# Nanobody design against a bacterial FlgD/Vpr Ig-like domain-containing protein

Target, a bacterial FlgD/Vpr Ig-like domain-containing protein: MERTGEYAVRPARHRLYQNSPNPFNEKTTIRFEIPQTGLVSLCIYNVSGQLLRELMHGYRNAGCYRVTWDGRDSLGRSVASGVYFYSLKATGYRETRKMVLLR

Starting nanobody, numbered sequentially along the chain: QVQLQESGGGLVQAGGSLRLSCAASGGVSSIASMAWFRQAPGKAREFAAGIRVITEYTDYEDSVKGRFTISRDNAKNTMYLQMNSLKPEDTAVYYCAADRGFGDRSLTKEEDYDYWGKGTQVTVSS

Modelled complex:
């Protein structure tokens, strides 16, 4: 079992990692780090900029995180093969990266 | 402890407009989402409009889309609901709600909000 934050390492900076696997066919893991406790959002968008899924939204402790996306939208429907974006937002920080779903 | 105070309710004729305000105080830096719920006479309280603080993503109950606009002034920690083209069916007590976003919380579900105001009456006459 991965540690769940009882004595989480405090990162020195914000960081959003490339998802792995990428491309993916079923599910993928997005890792990120936040150095300060505060509000955090990790969201999936399509190429049109439409929000497909909120993977994380809310108040979180400083630490390292892993979140899995199963290629489904907020209604549980599988999305088509293609390019998608994941965006991490926190106080004073924004980063967006591209991922590729190949079914 | 987060405290919420609604204002701006009142009596208005059908077709008219009102602007509701919800001022938040206490612990406000941890508020992740805010919403308006409404309760018409004899009915359950239902979601009307909601907003995510970080992303400013908004969502609306279908019957108010295009007529209601939710917004937030981050500097004042105040949420607003602009209600245009009001109908008698919009008559209700309107409640401000807020959550701190622990875990995966829905924007639209009543049970996902931790803090509530006392409500403000909106009455739309025909």

All structures and binding changes here are computed predictions, not experimental observations.

## 1. S29A and R52T

Binder S29, in CDR1, grazes target L39, while R52, in CDR2, forms a salt bridge with target E54 and rests against target H57. The calculation disfavors this candidate, so the parent sequence stays. No reliable pose emerges. Threonine is short and neutral, making loss of the salt bridge a likely cause, though S29A may contribute.

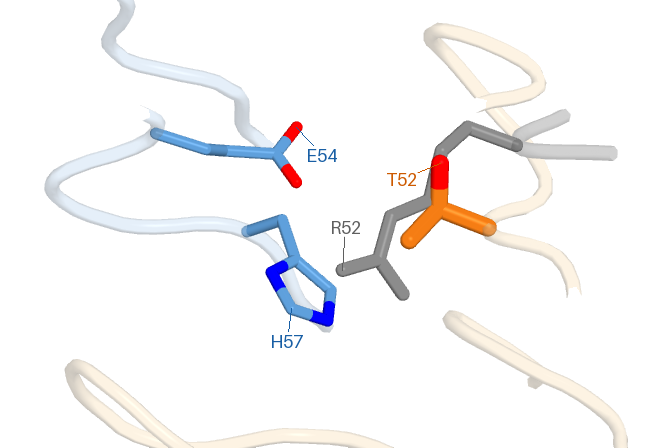
R52T near target E54 and H57, with the old side chain gray, the new one orange and target residues blue. Each close-up shows one of several predicted models, with close polar atoms joined by dashes; the text goes by what most predictions agree on, which may be fewer bonds.

## 2. R52G and Y57R

Binder R52 contacts target E54 and H57, and its CDR2 neighbor Y57 lies against target L51. The modelled interface deteriorates, and neither swap is kept. The candidate's placement is uncertain, but an arginine at binder position 57 apparently cannot make up for the one removed from 52.

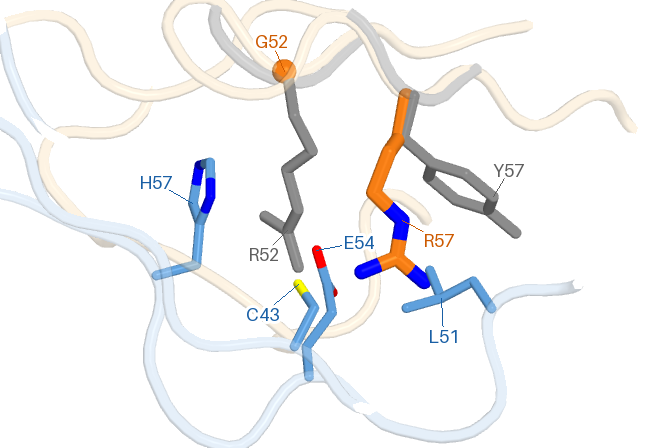
R52G and Y57R laid onto the parent's pose, with target C43, L51, E54 and H57.

## 3. T55L and R100K

Binder T55 brushes target S41, and R100, in CDR3, makes faint contact with target G58 and Y59. The pair is disfavored and dropped. Without a dependable pose the cause is unclear: losing threonine's hydroxyl or arginine's flat guanidinium group could each matter.

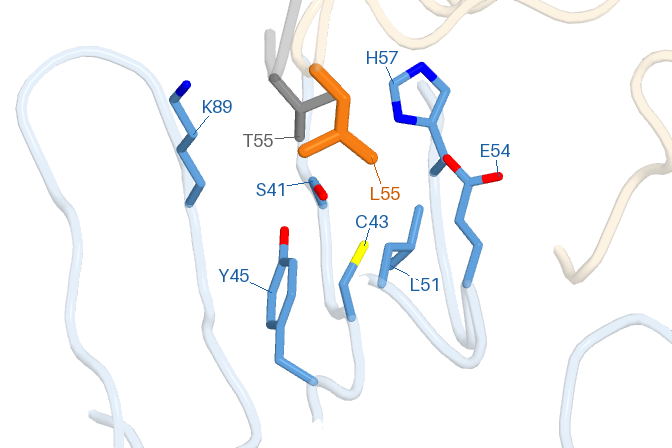
T55L among target S41, C43, Y45, L51, E54, H57 and K89.

## 4. I31Y and G103Q

Binder I31 just reaches target L39, while the backbone of binder G103 hydrogen-bonds to target R60. The calculation favors the parent sequence. It cannot place the candidate with confidence. Both swaps add bulk, and replacing glycine may also restrict the shapes CDR3 can adopt.

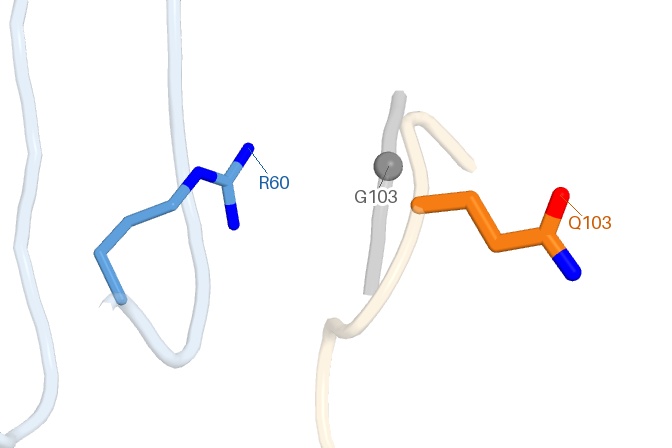
G103Q beside target R60.

## 5. R52H and G101H

Binder R52 pairs with target E54 and leans on target H57; binder G101 makes a backbone hydrogen bond to target R60. With the two histidines the modelled interface deteriorates, and the parent sequence stands. The new contacts are unresolved. Histidine, shorter than arginine and mostly neutral, is probably a poorer partner for glutamate.

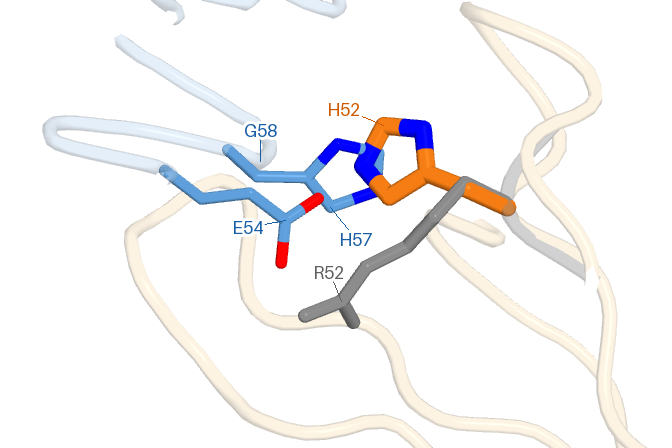
R52H laid onto the parent's pose, with target E54, H57 and G58.

## 6. I54N and F102L

Binder I54 nestles against target strand residues L39, V40, S41 and K89, and binder F102 lies against target Y59. This candidate is disfavored by the calculation and set aside. No trustworthy pose results. Polar asparagine may suit isoleucine's packing site poorly, but its effect cannot be separated from that of F102L.

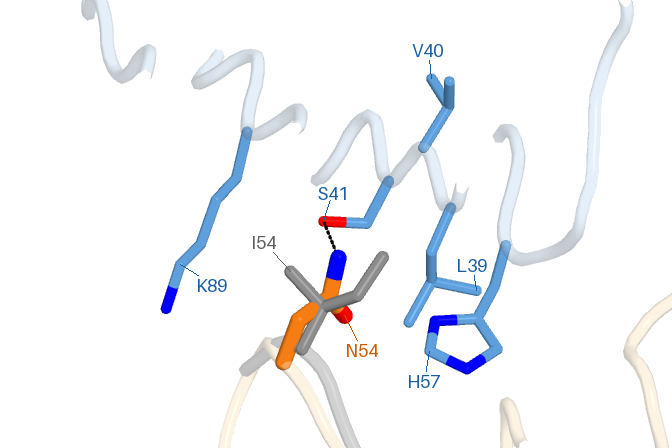
I54N with target L39, V40, S41, H57 and K89.

## 7. R52H and G101T

The swaps replace binder R52, which meets target E54 and H57, and binder G101, whose backbone bonds to target R60. Again the calculation favors the parent sequence. The candidate has no well-defined placement. Its overlap with candidate 5 casts suspicion on R52H, although both candidates also lose the glycine.

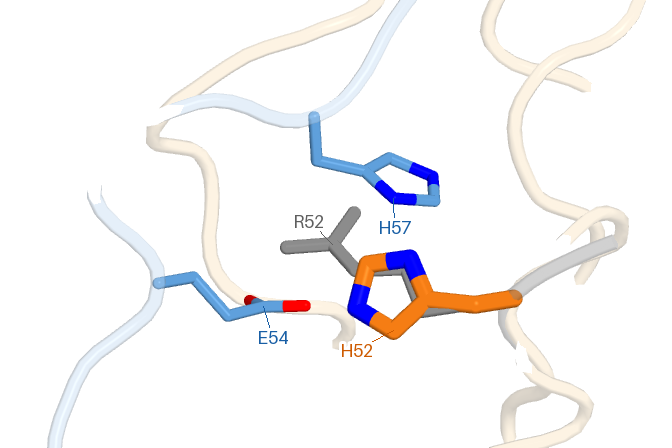
R52H overlaid on the parent's pose near target E54 and H57.

## 8. Y57M and D99N

Binder Y57 rests on target L51, whereas D99, in CDR3, has no lasting contact with the target. The modelled interface improves, and this candidate becomes the parent sequence.

Binder M57 touches both L51 and E54 on the target, and binder I54 gains packing against target H57. Binder N99 still has no steady partner. Flexible methionine may fit better than the aromatic ring, though removing the charge at 99 could help indirectly.

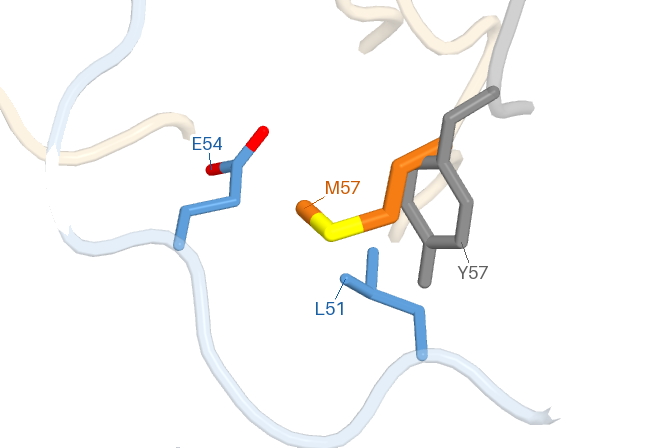
Y57M beside target L51 and E54.

## 9. M57R and F102T

Binder M57 lies across target L51 and E54, and binder F102 sits against target Y59. The calculation favors the pair, and both swaps carry forward.

Binder R57 keeps methionine's contacts and adds a salt bridge to target E54, while binder T102 only skims target Y59 and R60. The charge pairing plausibly outweighs the lost aromatic packing, though neither swap is tested alone. In hindsight, R52G looks the likelier liability in candidate 2.

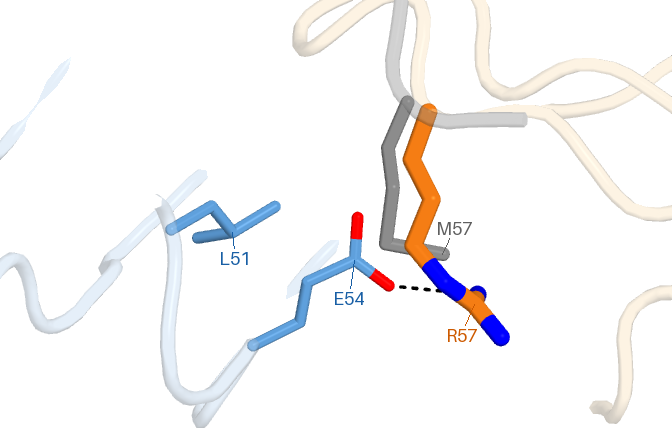
M57R beside target L51 and E54.

## 10. S106G

Binder S106, in CDR3, makes no consistent contact with the target. The calculation rates the swap about even, so the parent sequence is retained.

Glycine makes no steady contact either. Elsewhere, binder D104 gains a salt bridge to target R53 and packing against target L55, while binder G101 loses its hydrogen bond to target R60. The loop seems to trade contacts of similar worth.

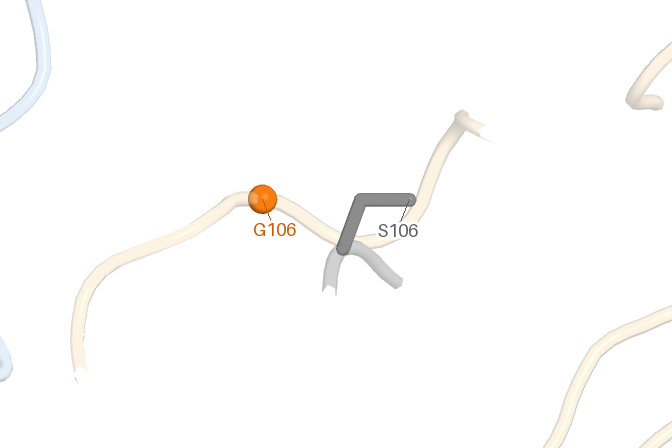
S106G, with no target residue close enough to draw.

## 11. S33I and V53Q

Binder S33 grazes target H57, and binder V53 lightly touches target L39 and H57. The modelled interface deteriorates sharply, and both swaps are discarded. Each new residue brushes target H57, and the faint L39 contact disappears. Such small contact changes do not explain so large a decline.

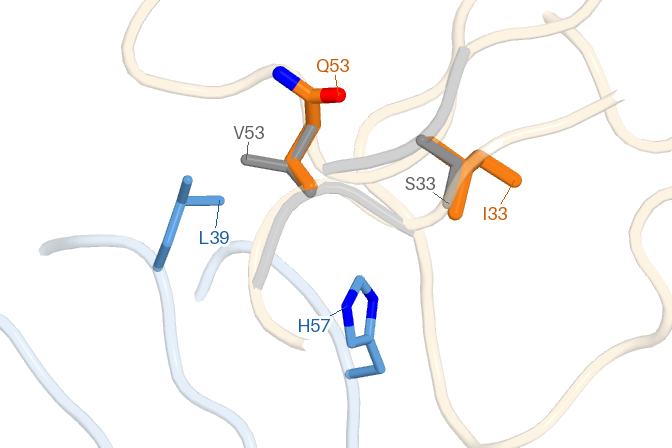
V53Q and S33I near target L39 and H57.

## 12. R100Q

In the current parent sequence, binder R100 packs against target Y59, and their backbones share a hydrogen bond. The calculation strongly disfavors the swap, so arginine stays.

Glutamine preserves the backbone bond but loses the packing. Because this is the only swap, it suggests that arginine's side chain matters, perhaps because a long, cationic group suits the tyrosine ring.

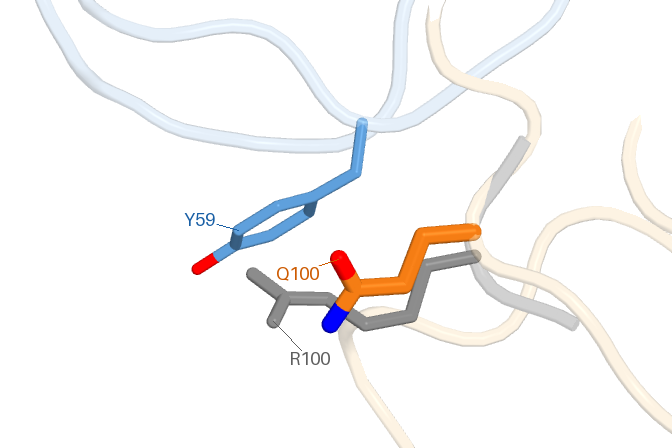
R100Q beside target Y59.

## 13. I54F and T55A

Binder I54 now covers target L39, V40, S41, H57 and K89. Binder T55 hydrogen-bonds to target E54 and rests on target H57, and both binder residues make backbone hydrogen bonds to that histidine. The candidate is heavily disfavored and is not kept.

Binder F54 retains the other packing but loses target H57 entirely, and A55 has no steady contact. Packing of binder A32 against target G58 and of binder R100 against target Y59 also disappears. The larger ring, the missing hydroxyl or both may shift the binder out of register.

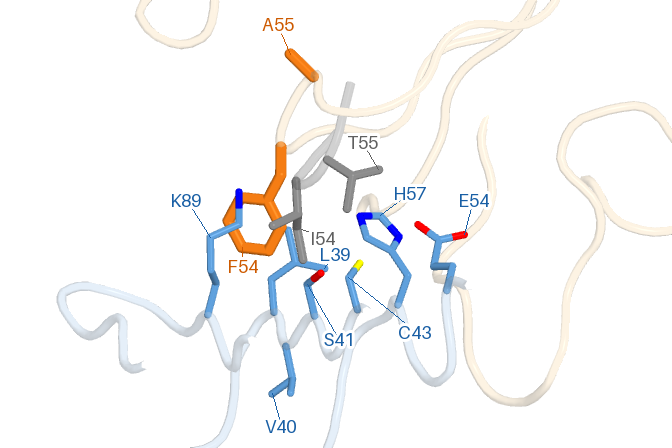
I54F and T55A with target L39, V40, S41, C43, E54, H57 and K89.

## 14. A32I

Binder A32, in CDR1, sits against target G58. A large deterioration of the modelled interface follows, and alanine is retained. No credible pose is found. Glycine lets a partner approach its backbone closely, so there is probably room for a methyl group but not for branched isoleucine.

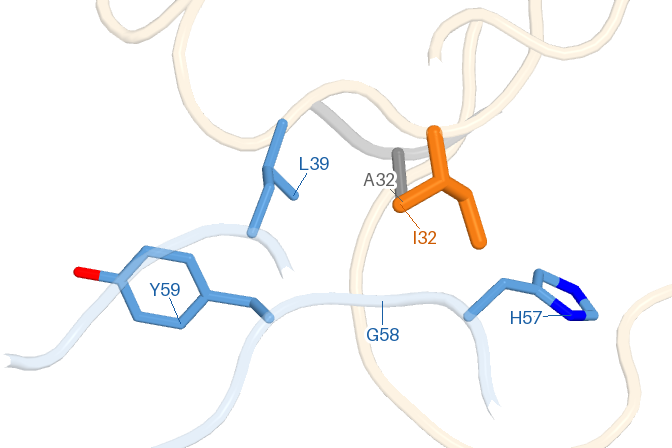
A32I with target L39, H57, G58 and Y59.

## 15. L107Y

Binder L107, in CDR3, has no stable contact with the target. This swap is favored by the calculation and joins the parent sequence. Tyrosine forms a hydrogen bond to the backbone of target H57. Its longer reach and terminal hydroxyl likely supply an anchor that leucine cannot.

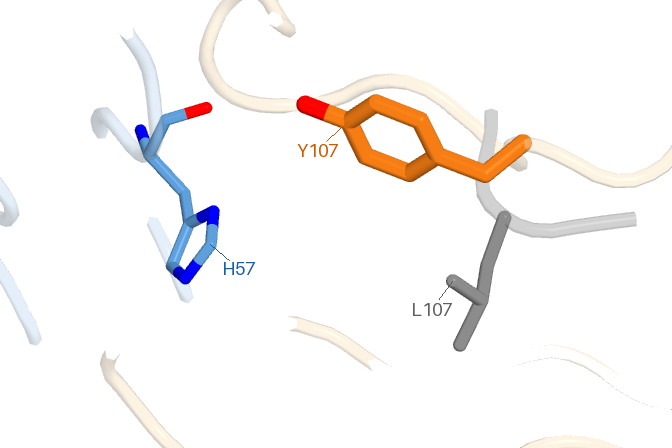
L107Y beside target H57.

## 16. R57N and Y107T

In the parent's current model, binder R57 only grazes target E54 and S74, while binder Y107 bonds to the backbone of target H57. The modelled interface deteriorates, leaving the parent sequence in place.

Binder N57 hydrogen-bonds to target E54, but T107 has no steady contact. Binder D104 gains packing against target L55, and binder G101 loses its bond to target R60. Threonine is probably too short to replace tyrosine, although the lost charge at 57 may also count.

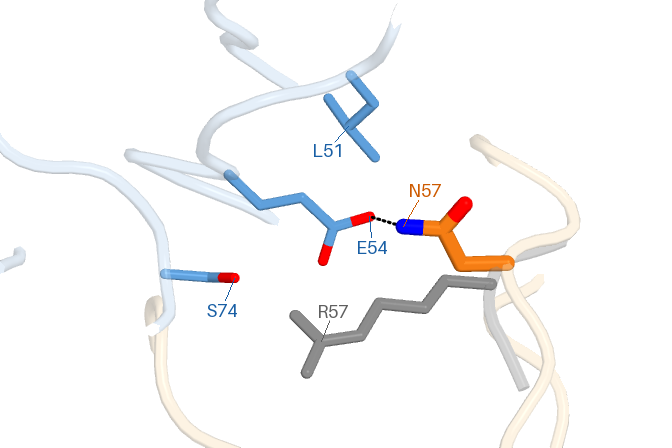
R57N with target L51, E54 and S74.

## 17. S29R and R52P

Binder S29 skims target L39 and Y59, and binder R52 holds its salt bridge to target E54 and its contact with target H57. The calculation disfavors the pair by a wide margin, and it is dropped. The binding pose is unresolved. Proline removes the charge and may distort CDR2, while any contribution from S29R is unknown.

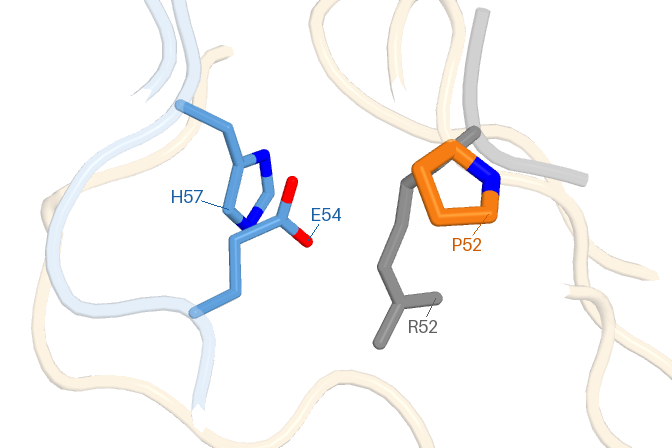
R52P near target E54 and H57.

## Final design

The best design is candidate 15: QVQLQESGGGLVQAGGSLRLSCAASGGVSSIASMAWFRQAPGKAREFAAGIRVITERTDYEDSVKGRFTISRDNAKNTMYLQMNSLKPEDTAVYYCAANRGTGDRSYTKEEDYDYWGKGTQVTVSS

It carries Y57R (by way of methionine), D99N, F102T and L107Y. The calculation strongly favors it over the starting nanobody, with moderate confidence in the predicted interface.

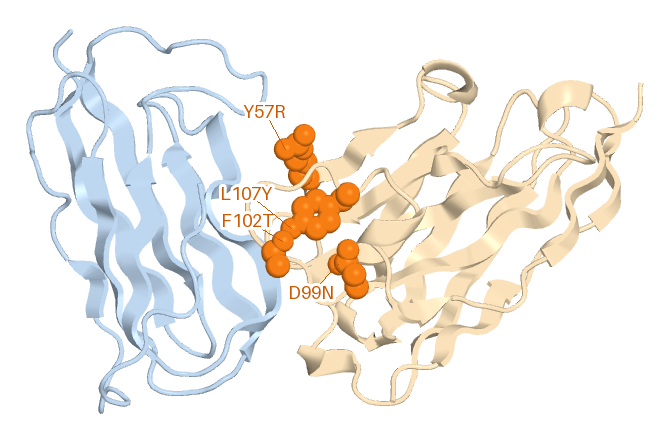
The whole final complex, with the target pale blue, the binder pale orange and side chains that differ from the start as orange spheres.

## What the predictions favor

The modelled interface centers on target E54 and the strand from H57 to R60, with an adjoining patch of target L39, V40, S41 and K89.

In the binder's CDR2, the predictions favor arginine at 52 to pair with target E54, an aliphatic isoleucine at 54 to cover the patch, and a small hydroxyl-bearing threonine at 55 beside target E54 and H57. Arginine at binder position 57 also appears suitable, although its salt bridge does not persist in the final model. In CDR1, a small alanine at 32 fits against target G58, while S30 rests on target Y59. In CDR3, they favor arginine at 100 against target Y59 and tyrosine at 107 to reach the backbone of target H57, with glycine at 101 offering a backbone bond to target R60.

Single swaps give the clearest guidance for the binder: avoid bulk at 32, keep the arginine at 100, and prefer tyrosine to leucine at 107. Paired swaps argue more tentatively against replacing R52, putting asparagine or phenylalanine at 54, removing the hydroxyl at 55, enlarging the glycines at 101 and 103, or combining larger residues at 33 and 53.